Side-chain replacements in a minibinder against ribosomal protein L33

The starting design was a 66-residue minibinder that laid its helix across a mostly helical face of the target, 50S ribosomal protein L33 from Pseudomonadota, with its strands making further contacts alongside.

Target sequence: MADKIVIMLLNLNLERPTTLGAPFFQATVAAVMDLEVEMYFAGDSAKLLIRGVAETIHPGTAHEKSVYSFMQDAHEAGCRFFACAGAMEEHGLTLDNAIPQLDGVHGGGTFIGEVIEDHVVTLTY

Starting design: SNKLTIVIVIDGRGRITIYVYDPDGRLLPKLPLTKELAEILRRAFRDYDAVYGPSPELELKVEYIN

Modelled complex:
Amino acid sequence: MADKIVIMLLNLNLERPTTLGAPFFQATVAAVMDLEVEMYFAGDSAKLLIRGVAETIHPGTAHEKSVYSFMQDAHEAGCRFFACAGAMEEHGLTLDNAIPQLDGVHGGGTFIGEVIEDHVVTLTY
Amino acid sequence: SNKLTIVIVIDGRGRITIYVYDPDGRLLPKLPLTKELAEILRRAFRDYDAVYGPSPELELKVEYIN
Repeated sequence: MADKIVIMLLNLNLERPTTLGAPFFQATVAAVMDLEVEMYFAGDSAKLLIRGVAETIHPGTAHEKSVYSFMQDAHEAGCRFFACAGAMEEHGLTLDNAIPQLDGVHGGGTFIGEVIEDHVVTLTY
Repeated sequence: SNKLTIVIVIDGRGRITIYVYDPDGRLLPKLPLTKELAEILRRAFRDYDAVYGPSPELELKVEYIN
């Protein structure tokens, strides 16, 4: 039985904010259900790890909850956030300007090394 | 139901028990859940519902017993 979920945030479009809440909601529920949950921020999704960015993005029309609030819920539930190193360089993400919830920086080999294991399920957004 | 259903049961002393049912209605193994994680879960479902409406895949129920 799978005991770990690895979520790759590859294709998130920050210009379509309504799509940005669900991955973190799914991660939150999975973490509360005692699954190990890791989220990899690749491509443009790495911008969400820069302080000040996700706070300004609201998936709902009433601005009642930011994308950052969804991210905070997921991390508080136990999800780990990893930046893909190439995406950091591409978007100017650094350890100094990152949100406090950034748990590490990894290359693509780390992701592949995890998701080939039988007990791991992957979701790609 | 077509959803995975999470039921938080709160007794008159404030003790919290969590039951998880798969879409066929089968009870999954009991999860060790703290009050902090239960509050995160309730908040997550409330905020998701406020933005997107009810989840098509997940349902949360809260039941109070004495």

At the center, the binder's Leu41, Ala44, Phe45 and Tyr48 covered a largely hydrophobic patch around the target's Phe25 and Val29. Binder Arg43 formed salt bridges with target Asp73 and Glu76, and binder Asp47 formed one with target Lys65. From the strands, Leu4 and Leu31 reached the target's Met33. All structures and outcomes here came from computed predictions of the interface, and no affinity was measured. Each design was compared with the parent sequence, meaning the best design up to that point.

The first design combined A44E and Y48F in the binder's helix. Ala44 had rested against the target's Phe25 and Thr28, and Tyr48 against its Ala22 and Phe25. The predicted effect on affinity was detrimental. No reliable bound structure emerged, so the new contacts were unknown. Burying a charged glutamate may have been costly, though the pair did not separate the two replacements.

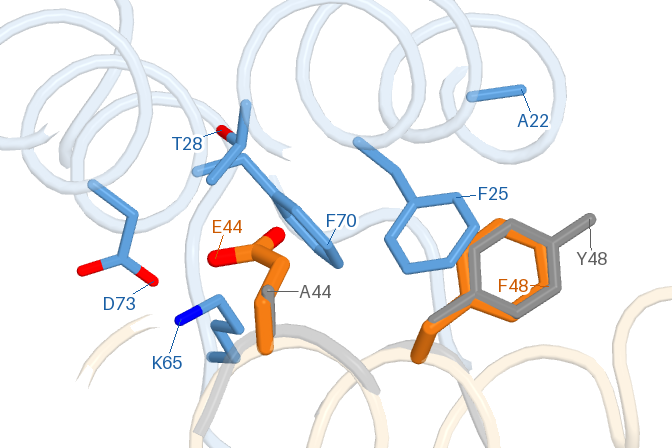
A44E and Y48F near target Ala22, Phe25 and Thr28, with old side chains in gray, new ones in orange and target residues in blue. In every panel, a dashed line is a polar contact in that particular model; the discussion ignores those that don't recur across predictions.

A50E changed a helix alanine that only grazed the target's Glu64. The variant was predicted to preserve affinity. The glutamate made equally little contact, which probably explained why a negative charge was tolerated near an acidic residue. The parent sequence stayed as it was.

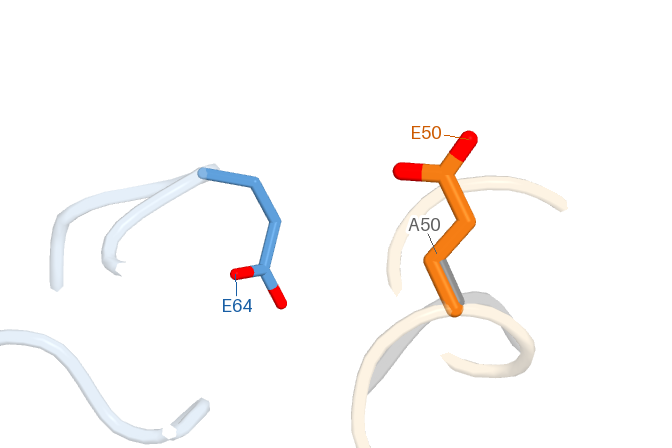
A50E beside the target's Glu64.

Next door, V51R replaced a valine that sat against the target's Pro59 and Phe70. Introduced into the parent sequence, it produced a large loss in predicted binding. The binder could not be placed with confidence, but a long, charged arginine plausibly suited these nonpolar rings much less than a compact valine did.

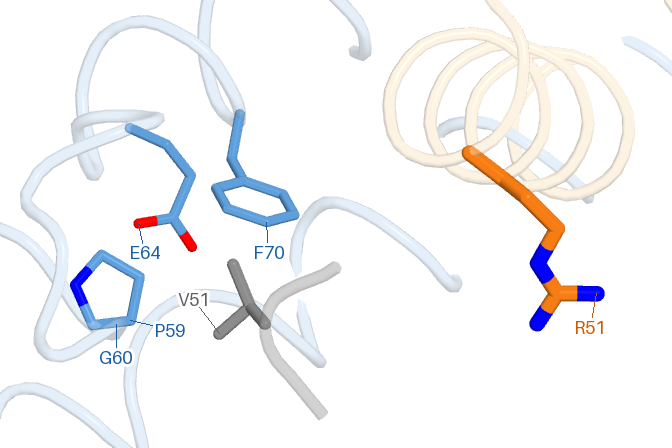
V51R laid onto the parent's pose, with target Pro59, Gly60, Glu64 and Phe70.

D47W and Y52T came together in the helix. Asp47 had paired with target Lys65 while lying near the like-charged Asp73, and Tyr52 had lain against target Thr18 and Gly21, hydrogen bonding to their backbone. When it came to this pair, modelled binding got far worse. There was no trustworthy structure to inspect. Tryptophan cannot form a salt bridge, and threonine probably lacked the reach for those hydrogen bonds, so either could have been responsible.

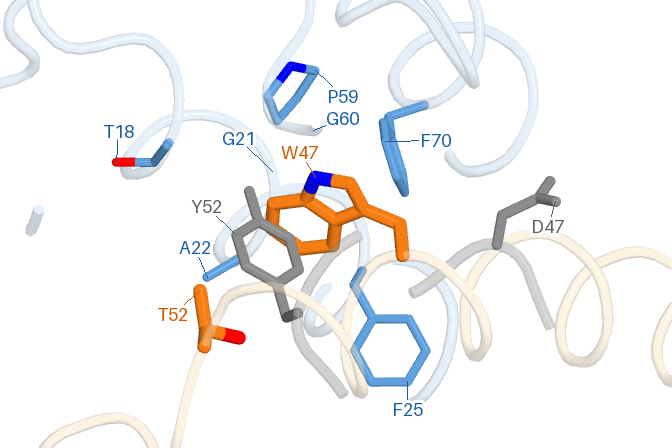
D47W and Y52T among target residues including Thr18, Gly21, Phe25 and Phe70.

Another design paired I6L, in the first strand, with S55Y, in the loop after the helix. Ile6 had only brushed the target's Val29 and Met33, and Ser55 its Phe25. With both replacements present, the binder's predicted hold tightened. Leu6 settled against target Met33, while Tyr55 lay on target Phe25 and Gln26 and hydrogen bonded to the latter, a bond that binder Glu57 gave up. Fuller packing at either site could have explained the gain. This design became the parent sequence.

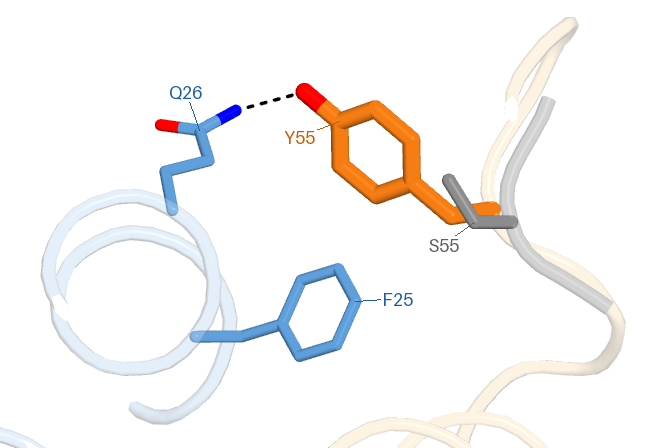
S55Y with the target's Phe25 and Gln26.

L37K and Y55D followed. In this parent, the helix residue Leu37 made only light contact with target Val32, Glu76 and Ala77, while Tyr55 covered target Phe25 and Gln26. The expected effect on affinity was unfavorable. Lys37 met the target's Val32 and formed a salt bridge with its Asp34, but Asp55 had no consistent contact. Losing the tyrosine ring may have outweighed anything the new charge pair offered.

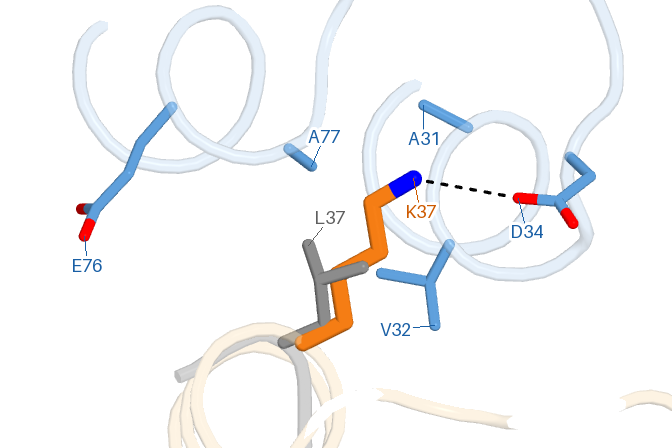
L37K with target Val32, Asp34, Glu76 and Ala77.

V51I added one carbon to the helix valine, which in this parent touched the target's loop at Pro59 and Gly60. The variant was computed to enhance affinity. Ile51 kept both contacts and also reached target Phe70, although binder Leu31 slipped off target Met33. A slightly larger branched side chain apparently filled the site better while keeping it nonpolar. V51I was carried forward.

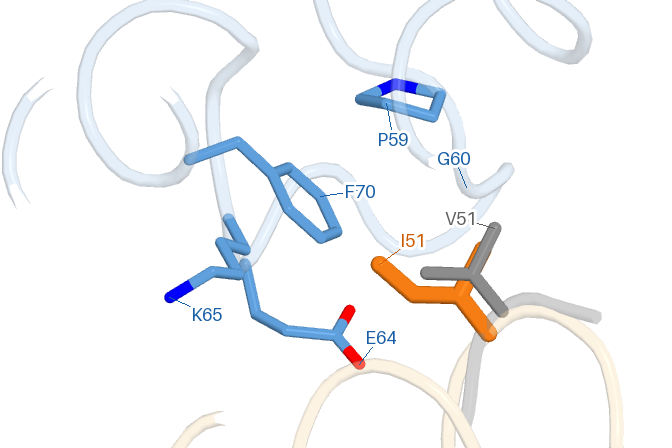
V51I with target Pro59, Gly60 and Phe70.

I40L moved the branch point of a helix side chain that leaned on the target's Glu76 and Ala77. In the parent sequence, it produced no net change in predicted binding. Leu40 kept those neighbors and added target Asp73. Elsewhere, binder Leu31 gained target Asp34, and binder Leu37 lost target Ala77. It looked like an even trade, and Ile40 was retained.

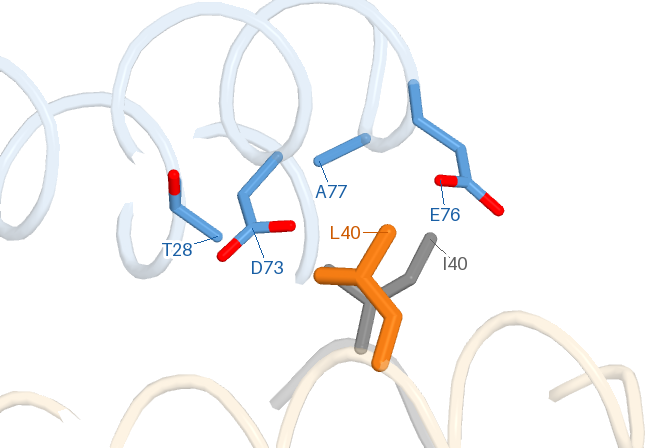
I40L with target Thr28, Asp73, Glu76 and Ala77.

Y55A removed the loop ring that lay on target Phe25 and hydrogen bonded to target Gln26. Here, computed binding got worse. Ala55 scarcely reached Phe25, and new contacts from binder Leu6 and Leu31 to target Val29 and Met33 did not compensate. As a single replacement, this suggested that the tyrosine contributed in its own right.

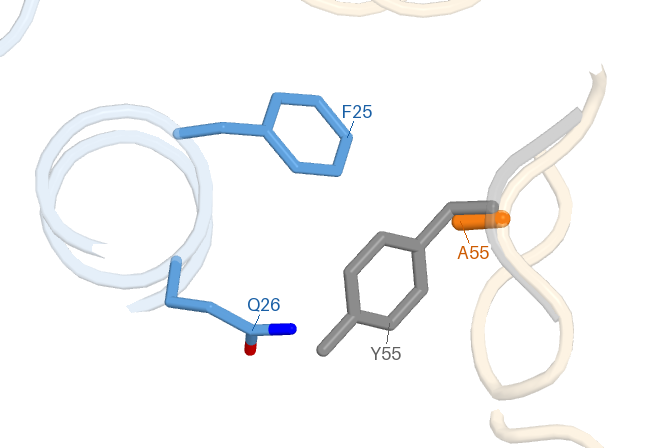
Y55A beside target Phe25 and Gln26.

L37F and L58F turned two leucines aromatic. Leu37, in the helix, had touched target Ala77, and Leu58, in the fourth strand, target Phe25. With both present, the binder's modelled hold loosened sharply. Yet Phe37 still met Ala77, and Phe58 met the target's Phe25 and Val29. The contacts did not explain the loss, and neither replacement could be singled out.

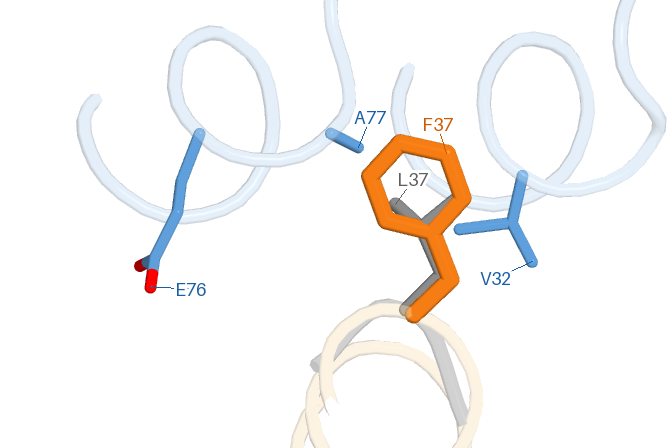
L37F with target Val32, Glu76 and Ala77.

A44L enlarged the small helix residue facing the target's Phe25. The predicted effect on affinity was strongly detrimental. Leu44 touched target Phe25, Thr28 and Phe70, while binder Ile40 came away from target Ala77. The extra bulk probably kept the helix from seating closely, a reminder that a side chain can touch more of the target and still fit less well.

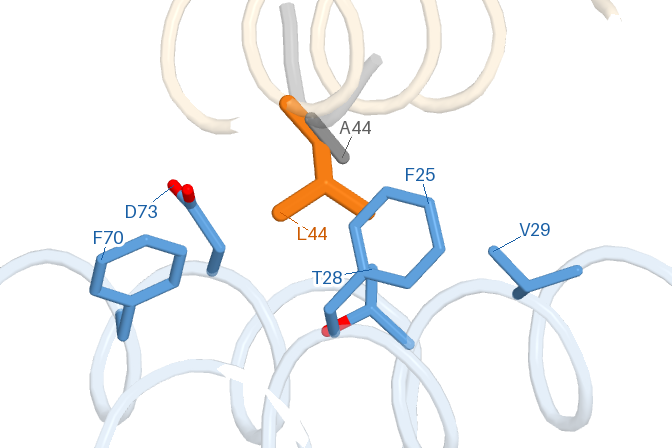
A44L among target Phe25, Thr28, Val29 and Phe70.

Y55R put a flexible, positive side chain in place of the ring on target Phe25 and Gln26. The variant was predicted to lower affinity. Arg55 only skimmed Phe25, although binder Leu31 and Leu33 gained contacts with target Met33 and Val32. As with alanine, the likely cost was the missing aromatic packing, which length alone did not restore.

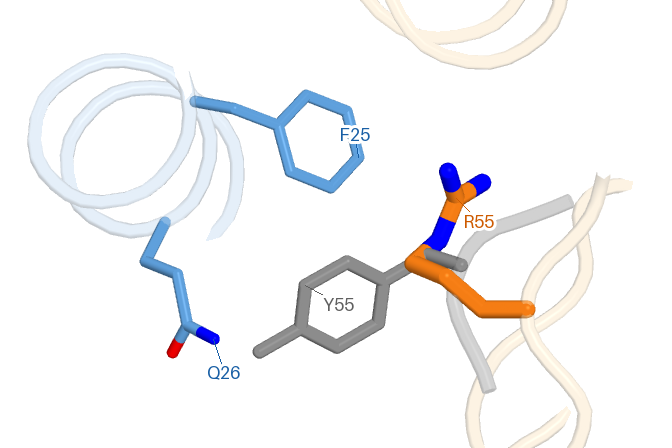
Y55R next to the target's Phe25 and Gln26.

A44M and I51Y enlarged two helix residues at once. Ala44 had faced target Phe25, and Ile51 had nestled against target Pro59, Gly60 and Phe70. Introduced together, they produced a large loss in computed binding. No dependable pose was found. Crowding at position 44 would have matched the leucine result, but tyrosine may also have been too large for position 51.

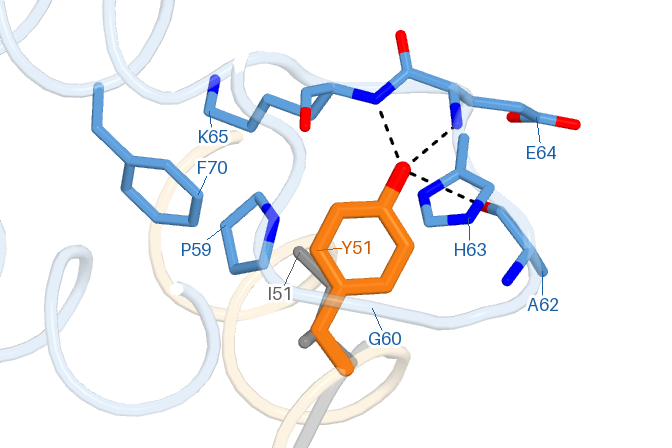
I51Y with target residues including Pro59, Gly60, Lys65 and Phe70.

In the second strand, I18L replaced an isoleucine that made only glancing contact with the target's Val32. For this replacement, predicted binding got better. Leu18 rested on target Met33, binder Leu31 gained target Met33 and Asp34, and binder Leu33 gained target Val32. The change in shape seemed to let this side of the binder close around the end of the target's helix. I18L joined the parent sequence.

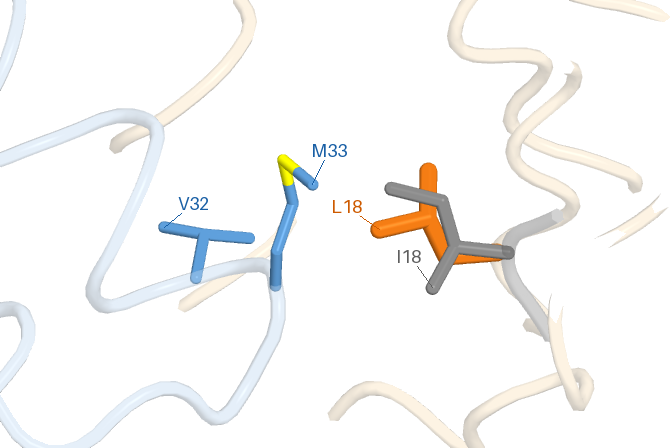
I18L with target Val32 and Met33.

Y55H offered a smaller ring where tyrosine had covered target Phe25 and bonded to target Gln26. With histidine present, the binder's grip was expected to hold. His55 stayed on Phe25 without the Gln26 contacts, and binder Leu6 picked up target Val29. Set beside alanine and arginine, this implied that an aromatic ring mattered more than the hydrogen bond. The parent sequence kept Tyr55.

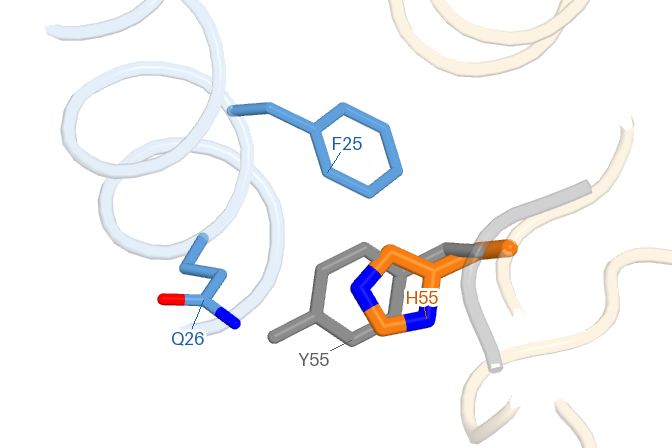
Y55H alongside target Phe25 and Gln26.

Y48K and I51Q made the helix face more polar. Tyr48 had covered target Ala22 and Phe25, and Ile51 target Pro59, Gly60 and Phe70. The computed effect on affinity was severely detrimental. The bound arrangement was too uncertain to read, but both replacements put water-loving groups opposite nonpolar surface, and either might have caused the drop.

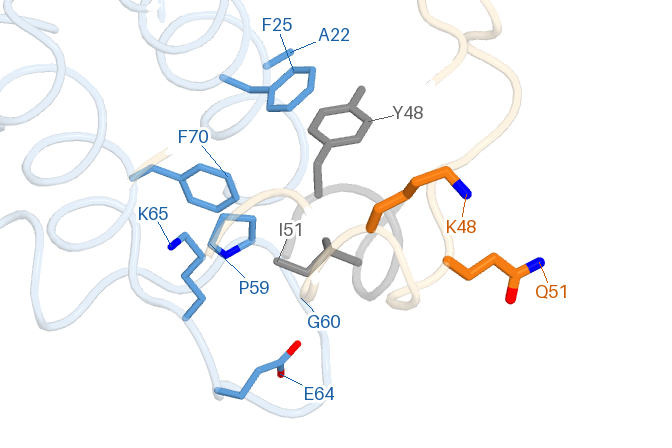
Y48K and I51Q laid onto the parent's pose, with target Ala22, Phe25, Pro59 and Phe70.

P29R changed a third-strand proline that had no lasting contact with the target. The variant was predicted to enhance affinity. Arg29 lay against target Met33, while binder Leu4 lost its contact there. No salt bridge appeared, so the benefit may have come from packing by arginine's long side chain, or from relieving a strand of proline's backbone constraints. P29R was carried forward.

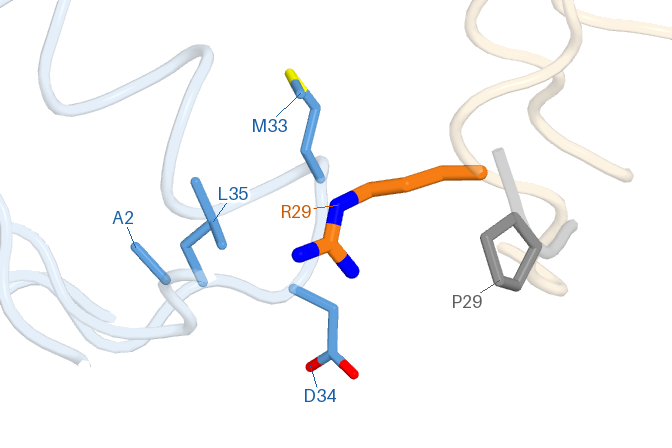
P29R with target Ala2, Met33, Asp34 and Leu35.

Y48F, this time alone, removed the hydroxyl from the helix ring on target Ala22 and Phe25. Placed in the parent sequence, it produced no net change in modelled binding. Phe48 kept both contacts, so the ring appeared sufficient. That pointed to A44E as the likelier problem in the first design, although the background had since changed. Tyr48 stayed.

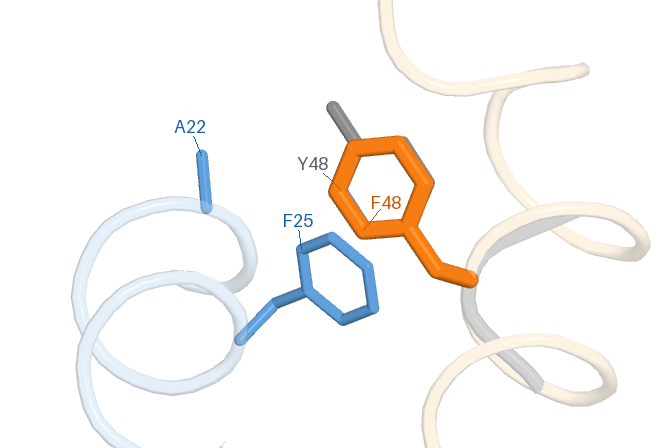
Y48F with target Ala22 and Phe25.

V20I lengthened a second-strand valine already touching the target's Met33. When it came to this replacement, predicted binding stayed about where it was. Ile20 held the contact, but binder Leu6 and Arg29 both lost theirs with Met33, suggesting that these side chains were competing for limited room. It was not adopted.

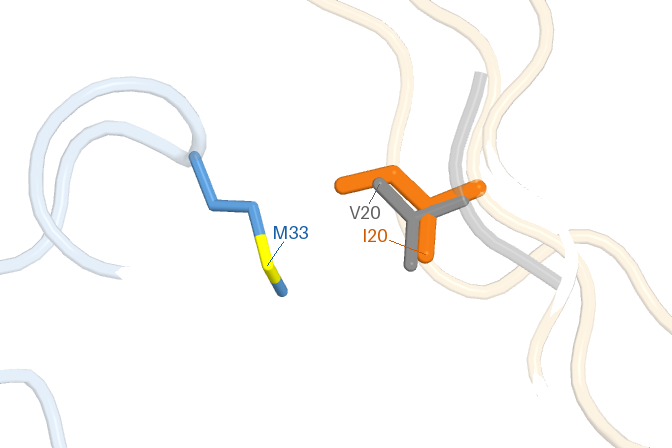
V20I beside the target's Met33.

The best design overall carried I6L, I18L, P29R, V51I and S55Y. It was predicted to bind far better than the starting design, and its interface was modelled with confidence.

Final design: SNKLTLVIVIDGRGRITLYVYDPDGRLLRKLPLTKELAEILRRAFRDYDAIYGPYPELELKVEYIN

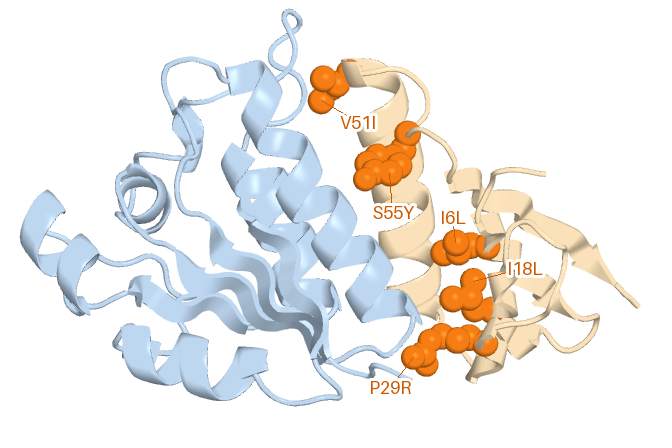
The whole final complex, with the target in pale blue, the binder in pale orange and side chains that differ from the start as orange spheres.

For this target, the predictions favored a closely seated, nonpolar helix face over its Phe25 and Val29. On the binder, that meant a small alanine at 44, tyrosine or phenylalanine at 48, and isoleucine at 51 to meet target Pro59, Gly60 and Phe70. They also favored an aromatic ring at loop position 55, and a cluster of strand side chains around target Met33, where Leu18 and Arg29 each helped as single replacements. Binder Leu41, Phe45 and Tyr52 and the salt bridges from Arg43 and Asp47 remained in the final interface, though none was tested alone.

The predictions argued against bulk at binder position 44, arginine at 51 and loss of the ring at 55. Paired replacements also warned against polar residues at 48 and 51, phenylalanines at 37 and 58, and giving up Asp47 and Tyr52 together.